Student: The target is protein Syd, with this sequence: MNHSVIHALWSFSARFVDAWDQKHGSKPQSEGYLGLASPCVVQETDDVVIWQPVKRETLADFSNVEEGIGIRLHDDIKAFYAGQYCGDMTARFDGLALEIVQVWSDEDLPRLQENMLGHLLMQKRLKQNPTVFIASTQDELDVVSICNVSGEVIKERIGTQQRDVLAPDVESFLGQLVPEV

The starting minibinder is: MKKDEIFDIFYENKADSAAVKVLEIIIDALEDRGEDSLAELLEKLSKEDTDWSKLRKPDRISILLALAALMNSELDIDEIKSVLEEAYEIVSQ

Backbone model:
């Protein structure tokens, strides 16, 4: 497990919280998490959940995904999802607006694992190199992923083999990422 | 492949009512119409009173990859069903 990725993601999450405080005077708010229990919940009003990132006491395990797909996941992929509970975070990488996918709760984790494994199994059937998504963009068909072979962060277009390298690794990607609140 | 079989796959893997409504629209679009592209399917979804934006990002990404494989004729519905069932069964253990 690459702990430098866990630290880099936590550091970005702290910058996201700081950006919310500076612009809006509050911790991050979301309508979409209303009624969804999580360690992240600070306060729930009638309209929004006020939340913050929370470090996991025990790292999330992905051995079920690895066994299901029959390959090892890159350490950076596992580290990206293993270390914290958090809401999805809006950001910009260079000129690209995106939303970082996170795990909200222990109830959310199996759903993410199912999505991850289904995606990898589909790629295997399609004879594509394995990638794991980490962010959405403004175009529904464009996603940001980690390449399982190289550890590169790429932008890829669903339904095609079009892939553009954004960063040489996840730590570099997260270090260049800017909160957009 | 029949829409009932597609529906069973996605319902077993989705509990959210918004996801169910999106699956119903996708199934209707696939039924005997021969939709031309994923972009046209997404346009149809945007015109329905289905809240696609309320689906979690990973669920939307999963649906889009499956649809892309179908629309590109790269996988058939039985192969997609097999993949989705395998993922669900493994994670649910």
């Amino acid at each position: 497990m690459n702990h430098s990725v866990i630290h880099a993601l936590w550091s970005f999450s702290a910058r996201f919280v700081d950006a919310w405080d500076q612009k809006h005077g509050s911790k991050p708010q979301s309508e979409g998490y209303l009624g969804l229990a999580s360690p992240c919940v600070v306060q729930e009003t009638d309209d929004v959940v006020i939340w913050q990132p929370v470090k996991r006491e025990t790292l999330a395990d992905f051995s079920n995904v690895e066994e299901g797909i029959g390959i090892r996941l890159h350490d950076d992929i596992k580290a990206f999802y293993a270390g914290q509970y958090c809401g999805d975070m809006t950001a910009r990488f260079d000129g690209l607006a995106l939303e970082i996918v996170q795990v909200w709760s222990d109830e959310d984790l199996p759903r993410l694992q199912e999505n991850m494994l289904g995606h990898l199994l589909m790629q295997k059937r399609l004879k594509q190199n394995p990638t794991v998504f980490i962010a959405s963009t403004q175009d529904e068909l464009d996603v940001v992923s980690i390449c399982n072979v190289s550890g590169e962060v790429i932008k890829e277009r669903i339904g095609t083999q079009q892939r553009d390298v954004l960063a040489p690794d996840v730590e570099s990607f997260l270090g260049q990422l800017v909160p957009e609140v | 492949m029949k829409k009932d079989e597609i529906f069973d796959i996605f319902y077993e893997n989705k509990a959210d009512s918004a996801a169910v409504k999106v699956l119903e629209i996708i199934i209707d679009a696939l039924e005997d119409r021969g939709e031309d592209s994923l972009a046209e399917l997404l346009e149809k979804l945007s015109k329905e009173d289905t809240d696609w934006s309320k689906l979690r990002k990973p669920d939307r990404i999963s649906i889009l990859l499956a649809l892309a494989a179908l629309m590109n004729s790269e996988l058939d519905i039985d192969e997609i069903k097999s993949v989705l069932e395998e993922a669900y069964e493994i994670v649910s253990q």

Tutor: Every structure and binding outcome here is predicted by computation rather than measured.

Student: Would a mutant with the binder changes E74D and E86H outcompete the starting design, our template?

Tutor: No, it is predicted to lose by a wide margin. In the template, loop residue E74 rests against target L126, and E86 in helix 5 against target L121. The mutant cannot be placed reliably on Syd, so there are no new contacts to explain the loss.

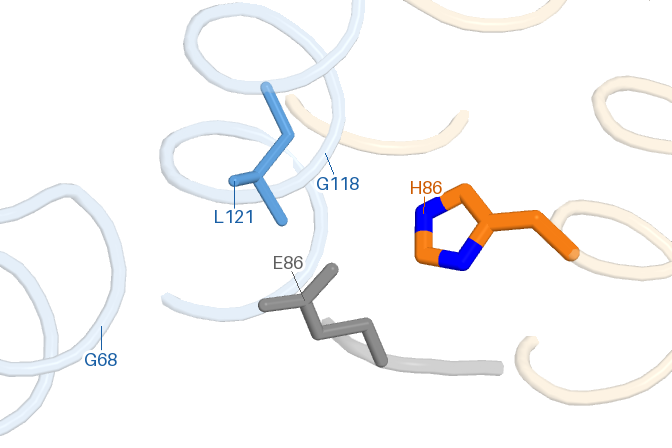
E86H laid onto the template's pose near target G68, G118 and L121, with the old side chain gray, the new one orange and target residues blue. In every panel, a dashed line is a polar contact in that particular model; the text goes by what most predictions agree on, which may be fewer bonds.

Student: Could L64V with L65T weaken the interaction?

Tutor: Yes, it is expected to weaken it greatly. Both helix 4 side chains shorten: position 64 loses target E140, and 65 loses target I158. The binder shifts, and its E74 and L75 lose contacts too, suggesting that the leucines help seat it.

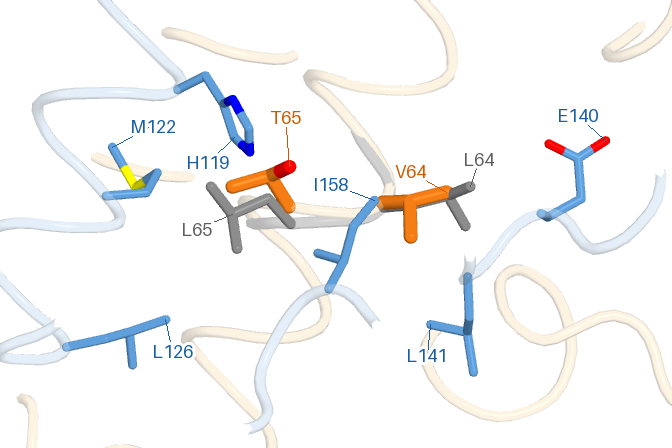
L64V and L65T among target H119, M122, L126, E140, L141 and I158.

Student: Should I worry that E74L with Y88R might wreck binding?

Tutor: Yes, binding is predicted to worsen sharply. Binder L74 still touches target L126, while R88 in helix 5 keeps the tyrosine's contact with target E114 and adds a salt bridge. These contacts do not explain the drop.

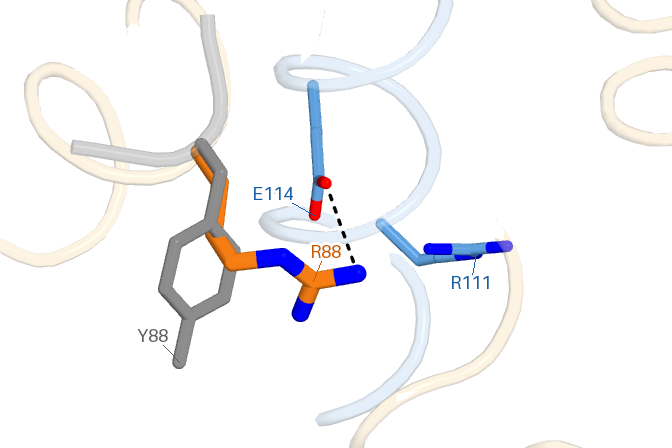
Y88R near target R111 and E114.

Student: What is your verdict on L64N with E74W: help, hindrance or neither?

Tutor: Neither, by the prediction, so the template stays. Binder N64 gives up target L141 and I158 but hydrogen-bonds to E140 and its backbone. Binder W74 keeps target L126 and adds G159. These gains may offset the lost hydrophobic contact.

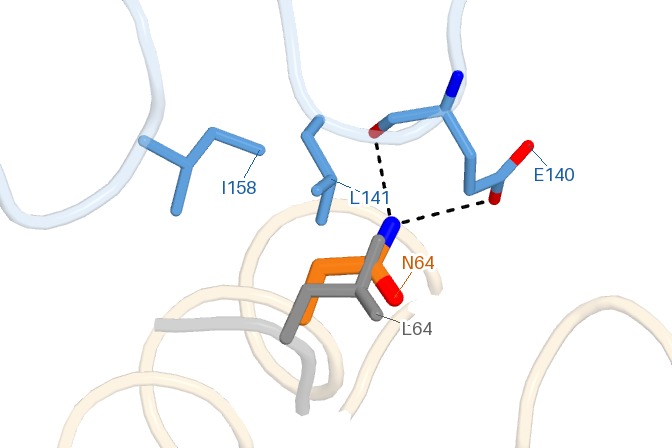
L64N near target E140, L141 and I158.

Student: Is the mutant with L64W and A68T a better binder than the template?

Tutor: No, it is modelled as far poorer. Of the leucine's three target partners, W64 keeps only L141, while position 68 only grazes Syd before and after. Tryptophan may be too bulky here, though the threonine could share the blame.

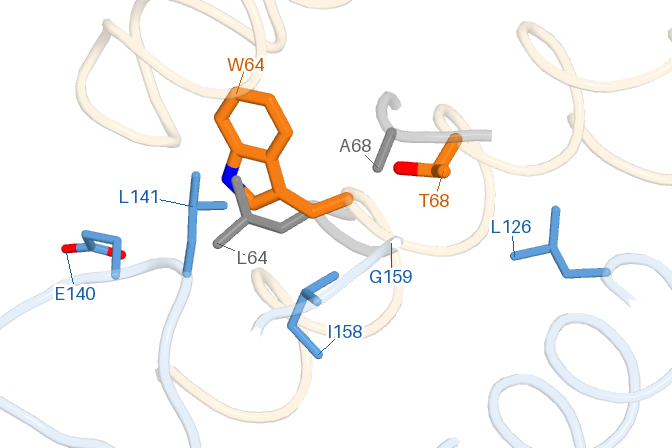
L64W and A68T near target L126, E140, L141, I158 and G159.

Student: What is the predicted consequence of D8E with A66I?

Tutor: Improvement. The contacts do not say why: position 8 in helix 1 has no steady target partner either way, and 66 in helix 4 only brushes target M122 as alanine or isoleucine. Binder I80 and V91 even lose a contact each. Both changes enter the template.

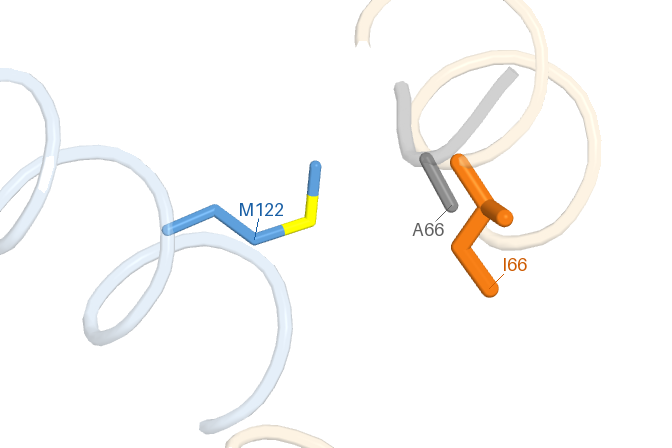
A66I beside target M122.

Student: Would D59E with N72H outcompete this template?

Tutor: No, it is expected to lose badly. In helix 4, position 59 trades a hydrogen bond to target N115 for a salt bridge with R111, and 72 loses its hydrogen bond to the backbone of target G159. Hydrogen bonds need precise geometry, which the shorter originals may supply better.

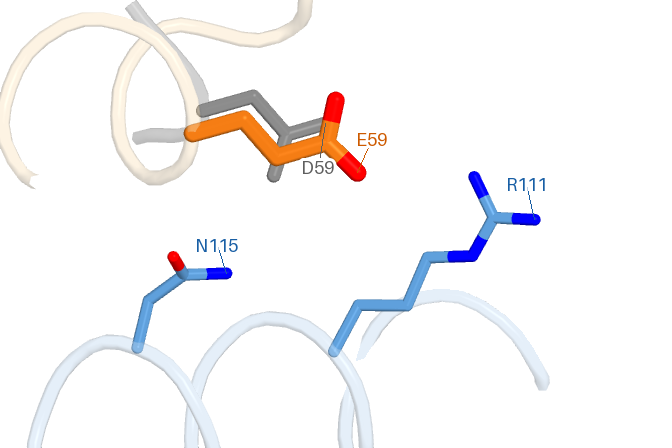
D59E near target R111 and N115.

Student: Could S46K with P58D weaken the interaction?

Tutor: Yes, weaker binding is predicted. In helix 4, D58 keeps the proline's contacts with target V101, L112 and F133, forming a salt bridge with R111 and a hydrogen bond to N115. Position 46 in helix 3 goes from no steady contact to grazing target E140. Placing a charge among hydrophobic residues may carry a cost, but neither change is isolated.

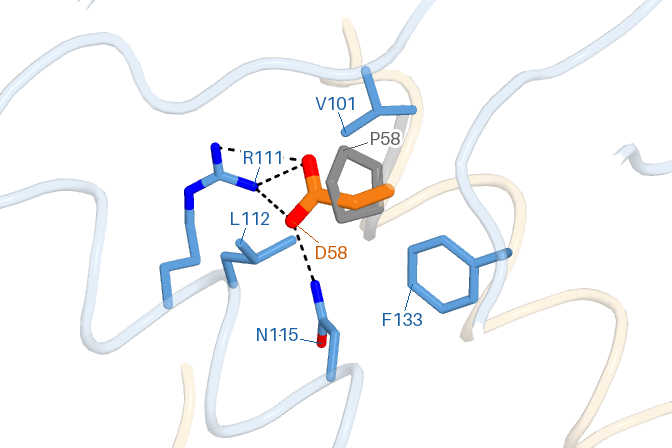
P58D among target V101, R111, L112, N115 and F133.

Student: I'm worried S62N with Y88E might wreck binding. Should I be?

Tutor: Yes, computed binding is much worse. Serine 62 in helix 4 hydrogen-bonds to target N115; asparagine bonds to that residue's backbone and to target H119. Binder E88, however, replaces a neutral ring with a negative charge beside target E114, so repulsion is a plausible cause.

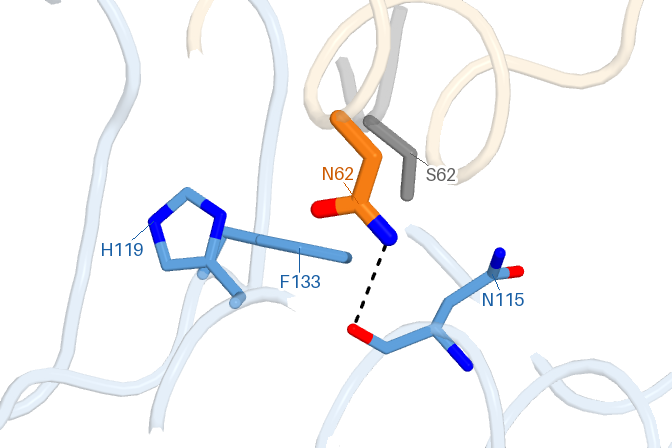
S62N near target N115, H119 and F133.

Student: Is K57P with P58D a help, a hindrance or neither?

Tutor: A predicted help, and both changes join the template. Position 57 gives up its salt bridge with target E99, and the proline nestles against target D88, E99 and V101. Binder D58 again bonds to target R111 and N115, while binder R56 gains contacts. Proline and aspartate both suit a helix's first turn, so the pair may work together; aspartate brings no overall gain when paired with S46K.

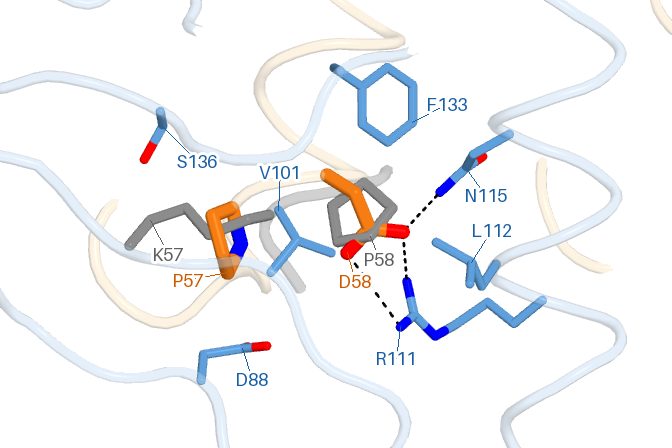
K57P and P58D among target D88, V101, R111, L112, N115, F133 and S136.

Student: Does A39E with L65T make a better binder than that template?

Tutor: No, a poorer one is predicted. Position 39 in helix 3, previously without a steady partner, gains target L141 and a salt bridge with R157. Position 65 keeps target H119 but swaps I158 for M122. Both mutants containing T65 lose, which suggests that leucine's hydrophobic reach matters.

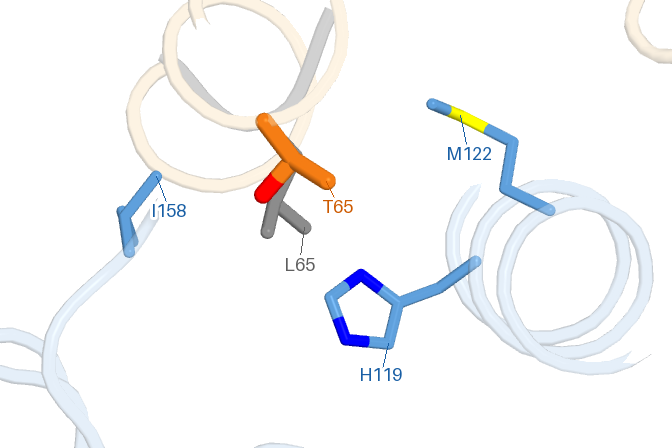
L65T near target H119, M122 and I158.

Student: Give me a verdict on the predicted effect of L55F with S62I.

Tutor: None. Loop position 55 has no steady target contact either way. Binder I62 loses the serine's hydrogen bond but lies against target N115 and G118, perhaps a roughly even trade. The template stays.

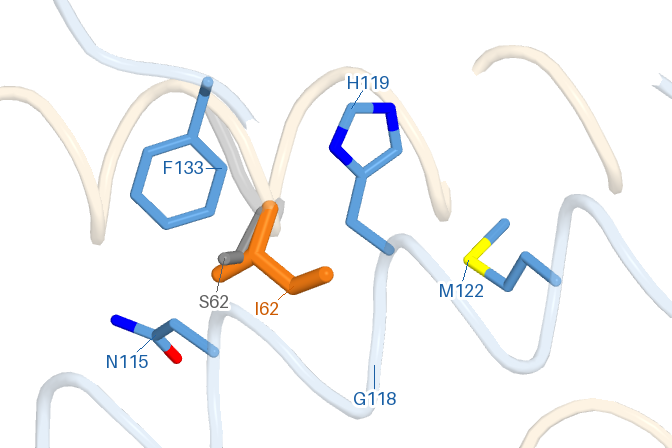
S62I near target N115, G118, H119, M122 and F133.

Student: Would A39E with L64A outcompete the template?

Tutor: No, it is expected to lose. Binder E39 again reaches target L141 and R157, but A64 loses L141 and scarcely reaches E140 and I158. Binder N72 also loses its hydrogen bond. Alanine probably leaves a gap, without the polar bonds that asparagine offers there.

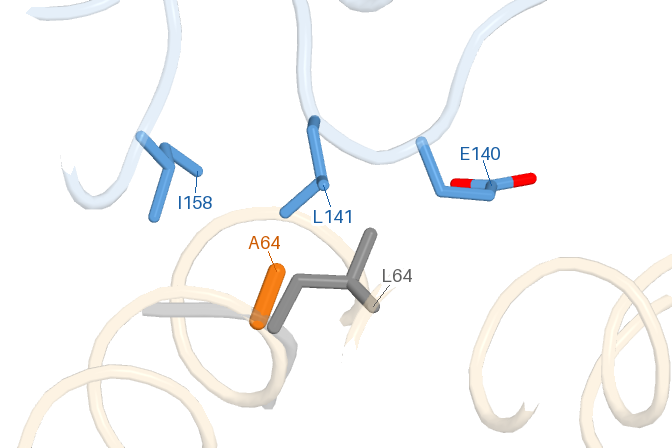
L64A near target E140, L141 and I158.

Student: Could R60H with A87V weaken the interaction?

Tutor: Yes, severely, according to the prediction. R60 in helix 4 forms salt bridges with target E99 and E140 and a hydrogen bond to S136; histidine merely touches E140. In helix 5, V87 keeps target L117 and adds E114, while binder V83 and Y88 each lose a contact. Lost charge pairing and crowding may both contribute.

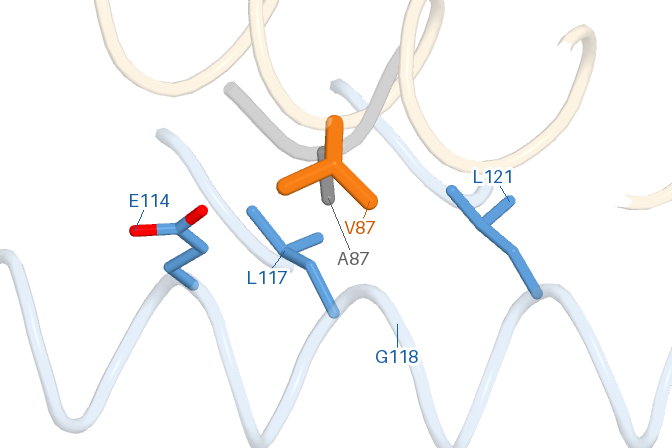
A87V near target E114, L117, G118 and L121.

Student: Should I be concerned about I80G with E86A?

Tutor: Yes, binding is predicted to fall steeply. Position 80 loses its faint touch on target M122, and 86 now hardly reaches target L121, which binder V83 also loses. Glycine favors flexibility and may loosen helix 5.

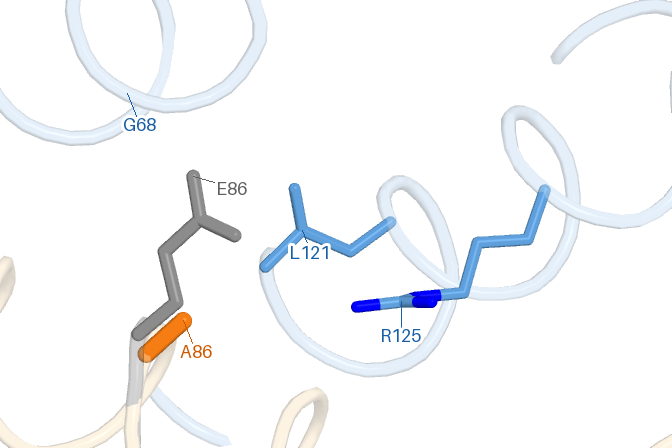
E86A near target G68, L121 and R125.

Student: What is the verdict on Y11K with A87I: help, hindrance or neither?

Tutor: A large hindrance, as modelled. Position 11 in helix 1 loses target E140. Binder I87 touches target E114 and G118 as well as L117, but binder V83 loses G118, just as with valine at 87. That hints at a tight space, though neither mutant isolates the effect.

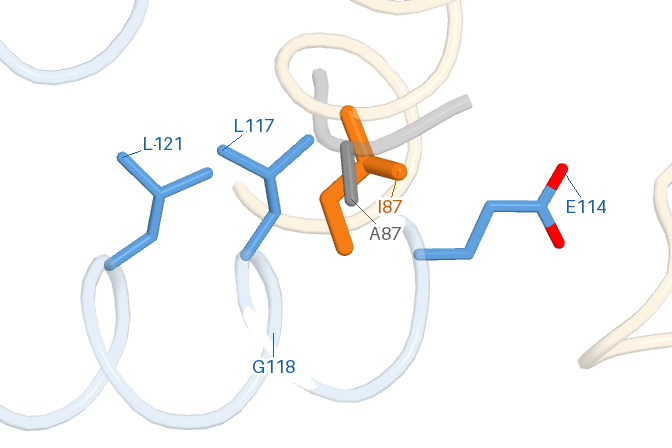
A87I near target E114, L117, G118 and L121.

Student: Is the mutant with L75I and L84N a better binder?

Tutor: No, it is computed to be poorer. Loop residue L75 spans target M122, R125 and L126, whereas isoleucine keeps only M122. Position 84 in helix 5 just skims target E114 either way. Leucine's shape may fit better, though N84 could also unsettle its helix.

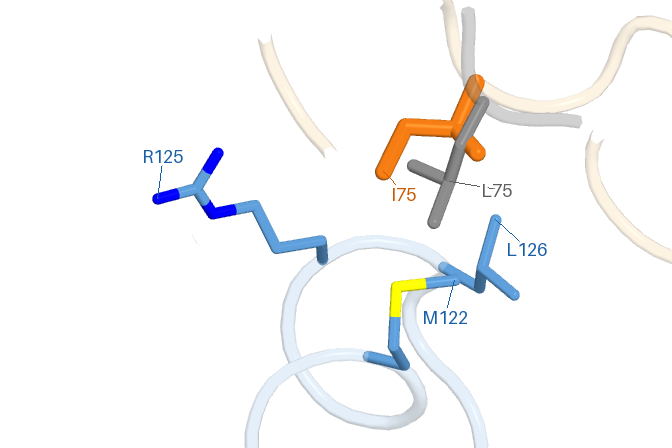
L75I near target M122, R125 and L126.

Student: Which design comes out best, and what does Syd want from a binder?

Tutor: The best predicted binder carries D8E, A66I, K57P and P58D: MKKDEIFEIFYENKADSAAVKVLEIIIDALEDRGEDSLAELLEKLSKEDTDWSKLRPDDRISILLILAALMNSELDIDEIKSVLEEAYEIVSQ

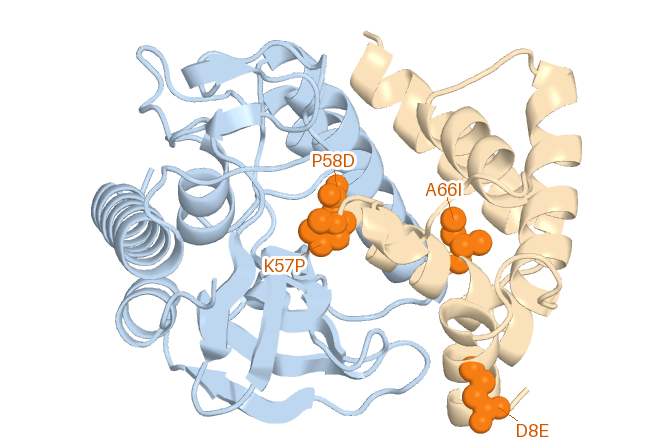
The final complex, with Syd pale blue, the binder pale orange and side chains that differ from the start as orange spheres.

Tutor: The predictions favor a charged network around the start of helix 4. Binder R56 pairs with target D88 and D108, binder D58 and D59 with target R111 and N115, and binder R60 with target E99 and E140, with proline at 57 among them.

Further along, they favor leucines at binder 64 and 65 against target L141, I158 and H119, asparagine at 72 for the backbone of target G159, and leucine at 75 across target M122, R125 and L126. In helix 5, binder V83, E86, a small A87 and Y88 line the target helix running from E114 to R125.

They disfavor mutants that shorten 65, enlarge 87, charge 88, put glycine at 80, replace arginine at 60, or put alanine, valine or tryptophan at 64, although N64 and I62 appear tolerated. Because the changes come in pairs, these preferences are inferences. A new salt bridge is no guarantee of better predicted binding, especially when existing packing or hydrogen bonds are lost.